Side-chain choices in a nanobody against RecO

The target is the DNA repair protein RecO from an unclassified Desulfotomaculum, possibly a single domain of it: MKLYKTDALVLRNLNRGDTDQLLVLFSLEYGKLKVIAHGSRKITSRKRGAVQPLTLTRFLIHRGRYLDSVRQCEELESFPELFLRMDRICYASYAVELVENSTVEGEANQILFAALVEALRQLGKGDPEIVARAFALKLITLTGYKPLLDLCAKCRKDLTGKALAFSPSAGGFLCADCAREKSEDQMVKCHRGTLETIKLMLAWELSKLGQLRVDAKIRGELYFVLKLHLEYHLGYRCATEMLIEKLKYRNNRYGLKL

The starting nanobody is: QVQLVESGGGLVQAGGSLRLSCAASGSTFSINYMGWYRQAPGKERELVAAIRTGSSSTYYADSVKGRFTISRDNAKNTVYLQMNSLKPEDTAVYYCAALWLNEITFYWGQGTQVTVSS

Folding the sequences together gives this model.
């Protein structure tokens, strides 16, 4: 019999036919999965709430010939504090998008699964931008793309001084001398505070990072470091990030803060 | 794709009740949450109550717990906010909101004024 149980976060759902949904799950035991939820779009369906994005759900899944299907599901957690603020929802969706686009289907990563669930809880408690960026750094590390933080990525000397640069193609930070050399690669000039913030975000648990104060300059540099690193190594551009930037620009029109 | 129409606002004395309605039309099945936000003069817009599509799960701001009840009529795609034991502090423009998580899209109504006199 081809039934299996797993706890999974619903990363995305897509309408399929009149009443069904295709789910993209990030599961504890089986990694990223695509499964069909029959009848989940019916108004009377018991599955309807449990298969929404940003939901931690226990699934009983039947292995199909071509596509696995949901037989039973039980909602475990819906992260209610996220819905108190629009920016929390946006950064939760950012975290989910990163997991979907950085993971290989069928490959379990239980440490990343636990980190994602913890990130969704902590997004409801602390500064959601800081939590989300820390999660992205932990995700990059857990998927094998940790940037070089201790040595210049080019000359291998200790990173000293206040003026540094980040090079995605070099895979890390550059000292001032290497950053001044002509290069065909994109670089982002960074203050040392950004490097130290990245080190702190990687060293601390997400539960402690929500109270970390980070000024706007470092937030901006961190955004570009993560954006360039992810685009270079994963070959994809984060749609949720672009939406978050648009919402920050238009914050006044809706009377909401992000 | 989604249109939200609020009704039920008005003037009421402290201790009184009002019931707000929000009817959704258009491509509403994709909506994950519907709810109510409010904005008082000089303050930030804040969540009042939300209800999750496809379940009975509800969420309330602490300031309204025990006094306000959100409910949903699935057949009409309408959410209601029953507001009891109203206080002058509840005076605000109340906005219906709907959230589509797959596209991170908020749909907003035009707002309805609730005024609670002492």

Numbering runs sequentially along each chain rather than following an antibody scheme, and all mutations are in the binder. Every structure here is computed, as is every verdict on whether binding strengthens or weakens.

At the outset, the binder's CDR2 meets a largely polar target patch around Arg48, Gln52, Thr55 and Glu75. CDR3 reaches from the target's strand residue Asn13 across a mostly hydrophobic helical surface that includes Phe83, Met86, Ile89 and Leu243. The starting nanobody is the first running best.

Design 1: what does R52F/F106R do?

Prediction: A large loss, with no reliable placement of the binder. In the running best, CDR2's Arg52 forms a salt bridge with target Glu75 and hydrogen bonds to Thr55 and the Gly49 backbone, which phenylalanine cannot do. CDR3's Phe106 rests on target Met86 and Ile89, probably a poor setting for a charge.

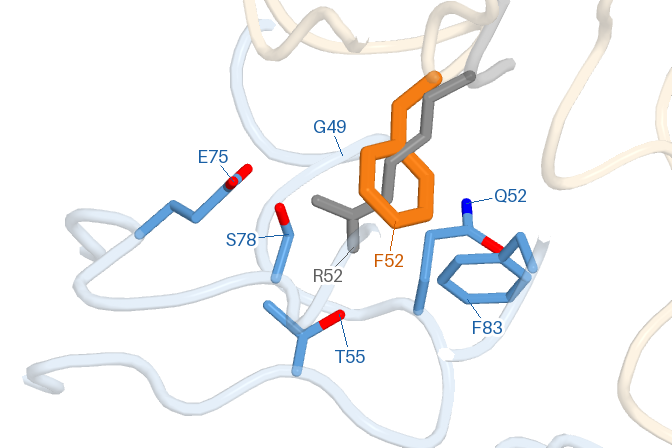
R52F, with the old side chain gray, the new one orange and target residues, including Gly49, Thr55 and Glu75, blue. Throughout, dashed lines are the polar contacts of just the one model drawn; only those that persist from model to model count as bonds in the text.

Design 2: how does F29W/N32F in CDR1 fare?

Prediction: It underperforms in silico. Binder Phe29 lay against target Arg41, which tryptophan only grazes. The new Phe32 reaches target Phe83, and the binder shifts and picks up other hydrophobic contacts, so the contacts do not clearly explain the loss.

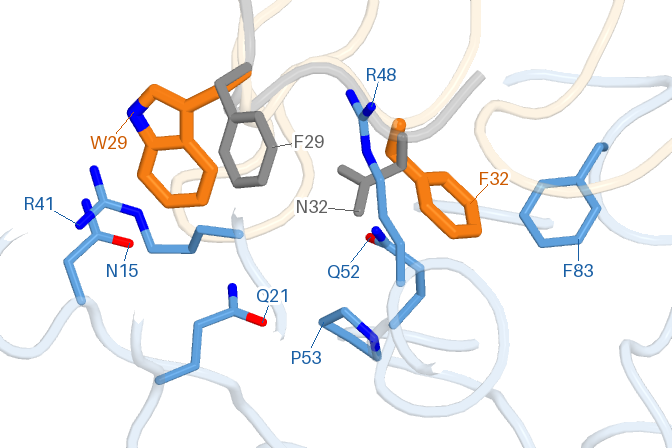
F29W/N32F with target Arg41, Gln52, Pro53 and Phe83.

Design 3: what follows from Y33F/R52H?

Prediction: Predicted affinity falls, and the binder's position becomes uncertain. Phenylalanine keeps the CDR1 ring that met target Phe83 but drops its hydroxyl. Histidine is shorter than arginine and mostly neutral, so it probably cannot replace the salt bridge to target Glu75.

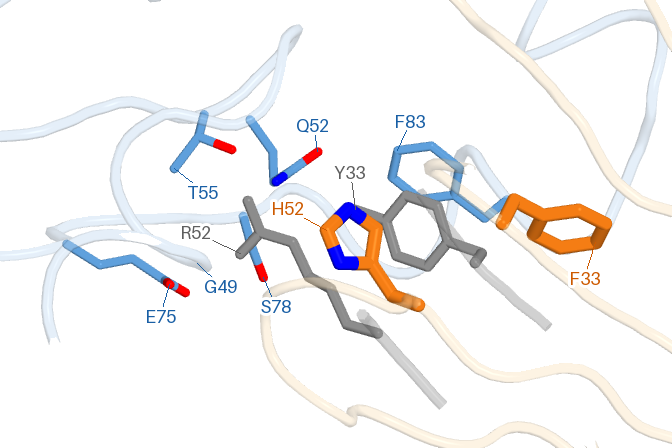
Y33F/R52H with target Thr55, Glu75 and Phe83.

Design 4: what happens with T53D/Y59D in CDR2?

Prediction: The pair is predicted to destabilize the complex. Binder Asp53 gains a salt bridge to target Arg48, but Asp59 gives up tyrosine's contacts with Ser78 and Pro80 and sits against hydrophobic Leu84. Binder Arg52 also loses its bonds to Gly49 and Glu75. These costs apparently outweigh the new ion pair.

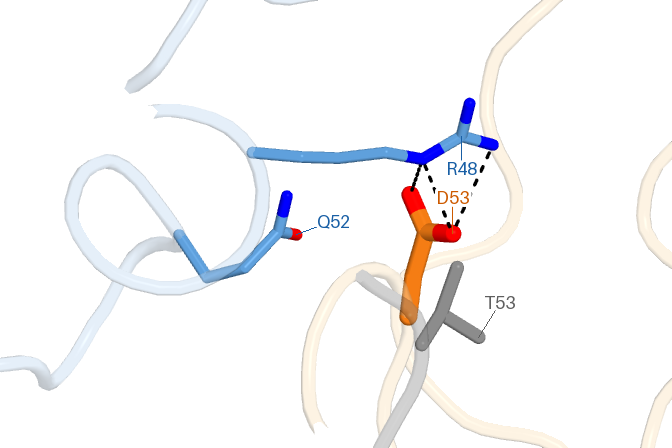
T53D with target Arg48 and Gln52.

Design 5: how does R52P/S57G compare?

Prediction: It underperforms in silico, without a dependable binding mode. Proline removes binder Arg52's polar bonds and constrains the CDR2 backbone, while glycine may loosen a position that only brushed target Glu75.

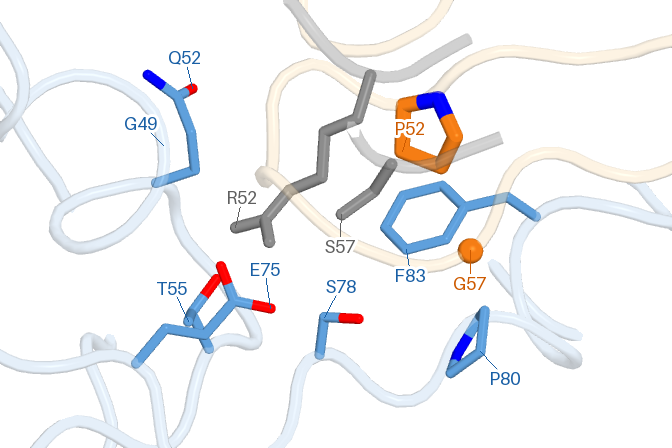
R52P/S57G with target Gly49, Thr55 and Glu75.

Design 6: what is the effect of R52Y/Y59H?

Prediction: Predicted affinity falls steeply, and no trustworthy arrangement emerges. Tyrosine lacks arginine's charge, and histidine offers target Pro80 a smaller, more polar ring. Four different substitutes for binder Arg52 have now left the pose uncertain, which suggests it helps position CDR2, although each came with another mutation.

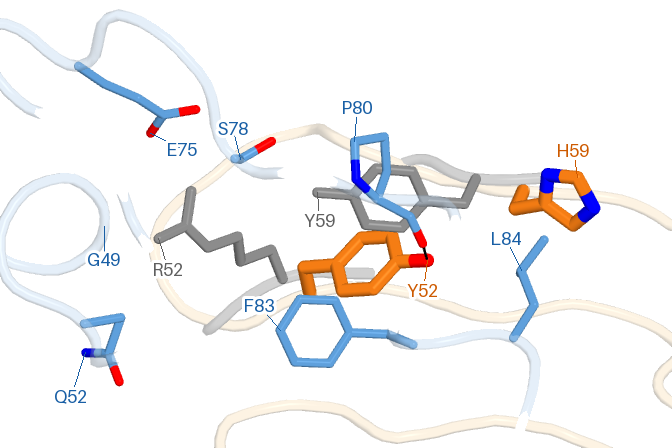
R52Y/Y59H with target Glu75, Ser78 and Pro80.

Design 7: what does E103P/I104A do in CDR3?

Prediction: It is predicted to stabilize the complex and becomes the running best. Binder Ile104 pressed against target Cys90, Ser93 and Leu243, whereas alanine touches that area lightly. Pro103, replacing a glutamate that made little contact, skims target Ala239.

The binder shifts, bringing its Asn32, Tyr33 and Tyr37 against target Pro53, Ile89 and Met86, respectively. A slimmer, stiffer loop may permit this new seating. Binder Arg52 lets go of Gly49 and Glu75, so that salt bridge is evidently dispensable here.

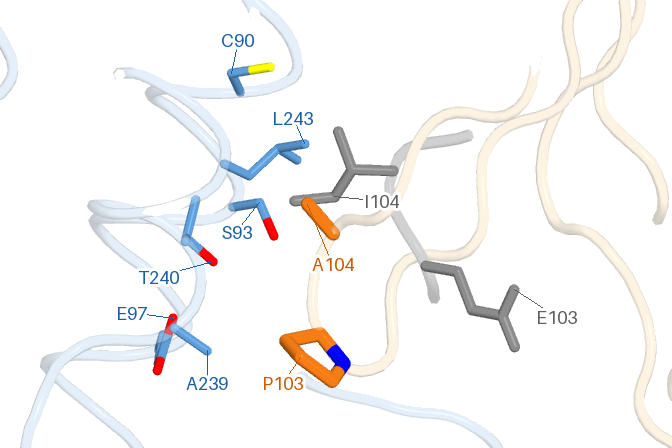
E103P/I104A with target Cys90, Ser93, Ala239 and Leu243.

Design 8: how does Y59F/A104V fare?

Prediction: A predicted loss. Binder Phe59 keeps tyrosine's contacts with target Pro80 and Phe83 and adds Leu84, while Val104 fits more closely against Ser93, Thr240 and Leu243. Binder Thr53, however, loses a backbone hydrogen bond to target Arg48. Together with design 7, this hints that bulk at position 104 hinders seating.

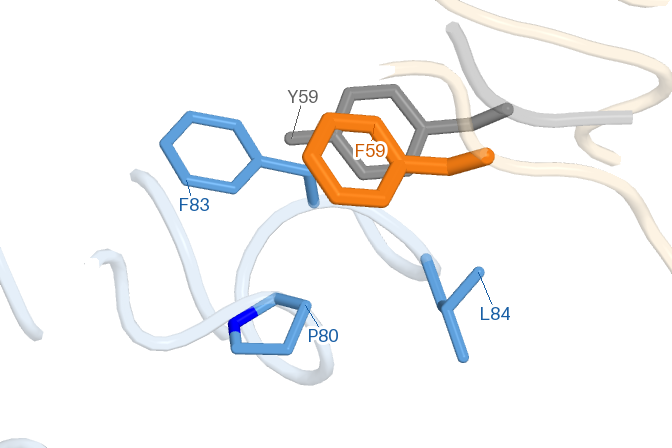
Y59F with target Pro80, Phe83 and Leu84.

Design 9: what comes of G54T/N102P?

Prediction: The complex is predicted to be strongly destabilized. In CDR2, Thr54 leans on target Gln52, which glycine only grazed, but neighboring Arg52 and Thr53 lose hydrogen bonds to target Pro53 and Arg48. In CDR3, Pro102 keeps asparagine's contact with target Arg12 but loses Leu14 and the bond to Asn13's backbone. Branching at 54 or consecutive prolines at 102 and 103 could distort the loops.

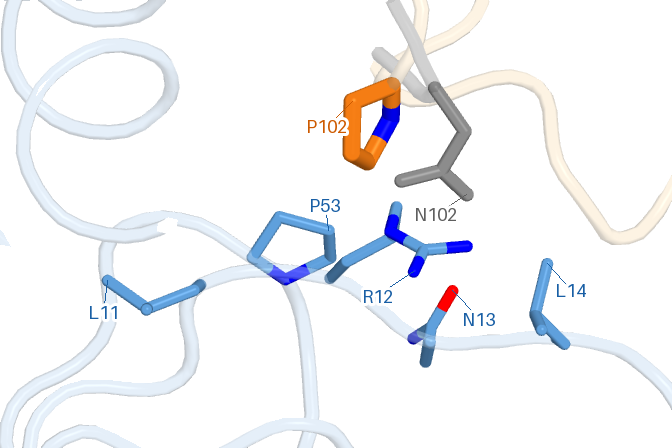
N102P with target Arg12, Asn13, Leu14 and Pro53.

Design 10: what happens with N102V/F106W?

Prediction: Predicted affinity rises, and both mutations join the running best. Binder Val102 also forgoes the Asn13 bond, so losing it seems unlikely to explain design 9 alone. Valine instead nestles against target Arg12, Val96 and Glu97. Binder Trp106 keeps Met86 and trades Leu243 and Leu247 for Ile89 and Cys90, a nonpolar surface suited to its broad ring. The backbones of binder Leu101 and Ala104 gain hydrogen bonds to target Ser93 and Thr240, respectively, suggesting a better-seated CDR3.

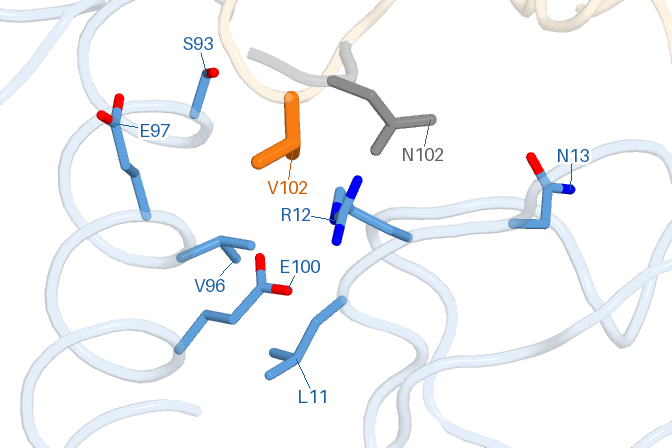
N102V with target Arg12, Asn13, Val96 and Glu97.

Design 11: how does N32Q/G54A compare?

Prediction: It outperforms in silico and becomes the running best. The longer Gln32 in CDR1 keeps contact with target Pro53 and reaches Asn13 for a hydrogen bond. Ala54 lies against target Gln52, its backbone now bonding to Arg48 instead of Gln52. Binder Arg52 gains a hydrogen bond to target Gln52, and binder Arg72 no longer sits near the like-charged Arg48. Either mutation, or both, may be responsible.

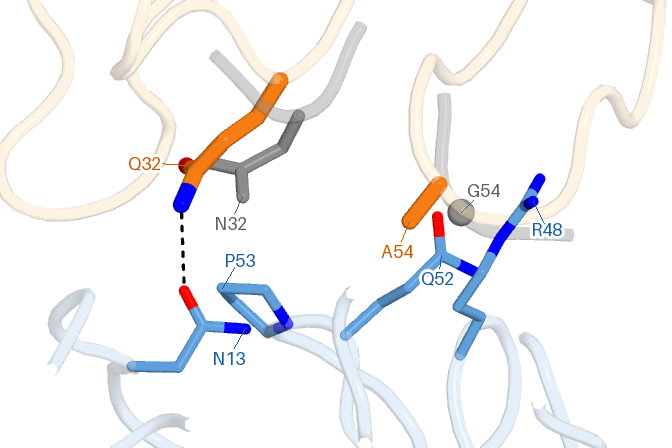
N32Q/G54A with target Asn13, Arg48, Gln52 and Pro53.

Design 12: what does S55A/S56T do in CDR2?

Prediction: It underperforms in silico. Binder Ser55 hydrogen bonds to target Gln52 through both side chain and backbone, while alanine holds no lasting contact. Position 56 stays clear of the target with either residue, so the missing hydroxyl at 55 is the likelier cause.

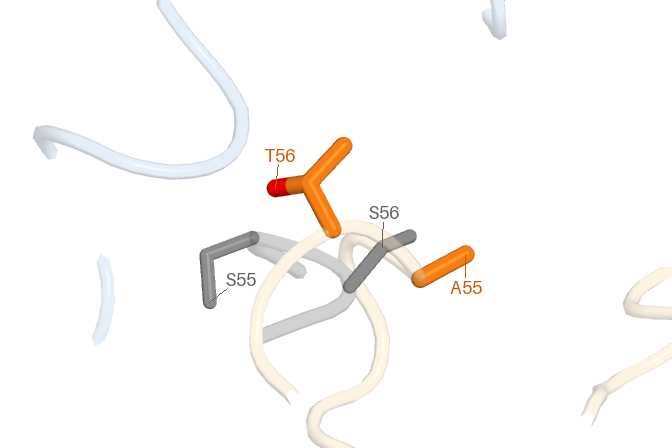
S55A/S56T, with the old binder laid onto the new pose and no target residue close enough to draw.

Design 13: what follows from T53S/P103R?

Prediction: Predicted affinity falls. Binder Ser53 gains a backbone bond to target Arg48, but Arg103 finds no stable partner where proline rested on Ala239. Binder Gln32 loses Asn13 and Pro53, and Val102 loses Val96. Proline's rigidity may have helped hold these contacts in register.

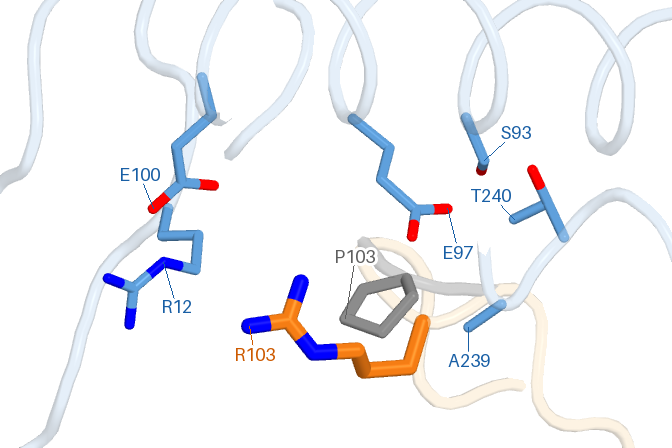
P103R with target Glu97, Glu100, Ala239 and Thr240.

Design 14: how does Q32W/Y33L fare in CDR1?

Prediction: A large predicted loss. Binder Trp32 still meets target Pro53 but lacks glutamine's bond to Asn13. Leu33 still touches target Phe83 but loses Ile89 and tyrosine's bond to the Phe83 backbone. Binder Arg52 also sheds its bonds to Gln52 and Pro53. Hydrophobic contact alone seems a poor substitute for this polar network.

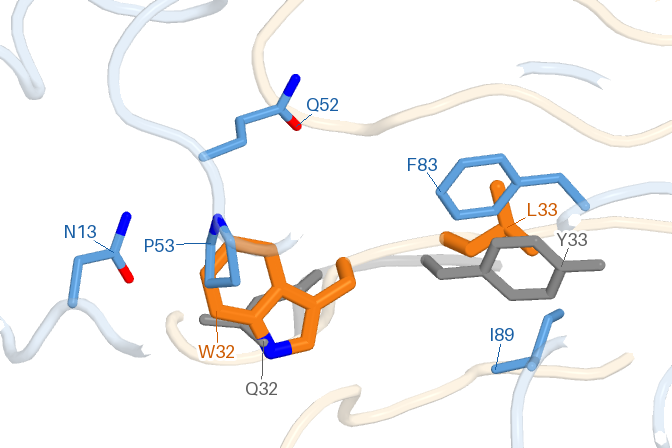
Q32W/Y33L with target Asn13, Pro53, Phe83 and Ile89.

Design 15: what is the effect of A54Y/L101M?

Prediction: These mutations are predicted to destabilize the complex. In CDR3, Met101 reproduces leucine's contacts with target Pro53, Phe83 and Ser93. Tyr54 adds packing against target Arg48, but binder Arg52 and Ser55 lose bonds to Gln52, and binder Arg72 nears Arg48 again. The ring may crowd CDR2, a cost that new framework contacts with target Tyr254 and Gly255 apparently do not repay.

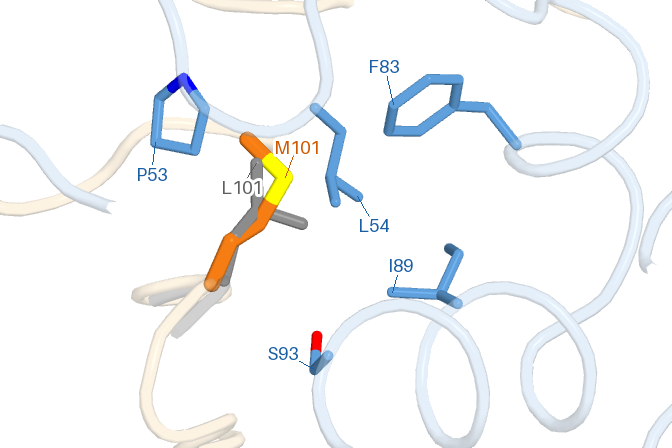
L101M with target Pro53, Phe83 and Ser93.

Design 16: what happens with F29L/S55Y?

Prediction: It underperforms in silico. Binder Leu29 gains a backbone bond to target Asn15, which phenylalanine only brushed. Tyr55 spreads over target Arg48, Gly49 and Gln52, but serine's hydrogen bonds disappear and binder Arg52 loses Gln52. As in design 12, serine appears better suited to this spot.

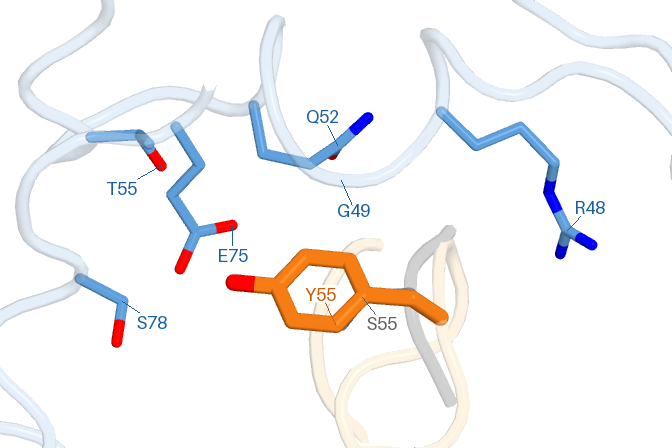
S55Y with target Arg48, Gly49 and Gln52.

The overall best is design 11, which carries N32Q/G54A/N102V/E103P/I104A/F106W, far outperforms the start in silico and has a confidently modelled interface: QVQLVESGGGLVQAGGSLRLSCAASGSTFSIQYMGWYRQAPGKERELVAAIRTASSSTYYADSVKGRFTISRDNAKNTVYLQMNSLKPEDTAVYYCAALWLVPATWYWGQGTQVTVSS

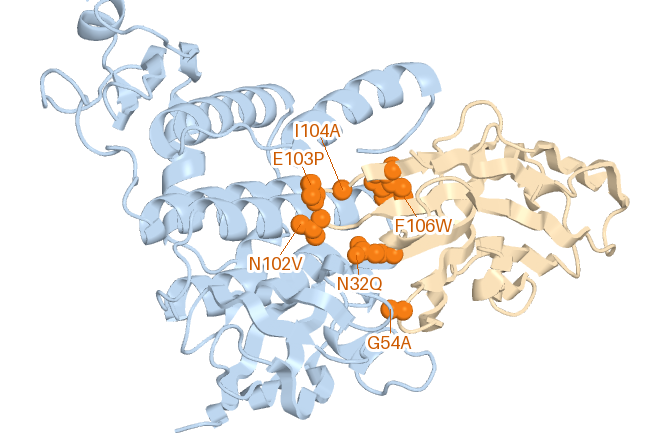
The final complex, with the target pale blue, the binder pale orange and side chains that differ from the start as orange spheres.

Mutations came in pairs, so preferences at single positions are inferences. On the target's polar side, the predictions favor well-placed hydrogen bonds: binder Gln32 to Asn13, Arg52 to Gln52 and the Pro53 backbone, and Ser55 to Gln52, with a small alanine at 54. Binder Tyr33 combines both kinds of contact, bonding to Phe83's backbone while covering Phe83 and Ile89.

On the helical surface, they favor nonpolar side chains of fitting size: Tyr59 over target Pro80, Phe83 and Leu84, Leu101 against Pro53 and Phe83, Val102 by Arg12 and Val96, and Trp106 over Met86, Ile89 and Cys90. A compact Pro103 and Ala104 suit the stretch by target Ala239 and Ser93.

They disfavor replacing binder Arg52 or Ser55, large rings at 32 or 54, proline at 102, extra bulk at 104, and charges at 59, 103 or 106. Added contact is often a predicted loss when it comes at the expense of neighboring hydrogen bonds.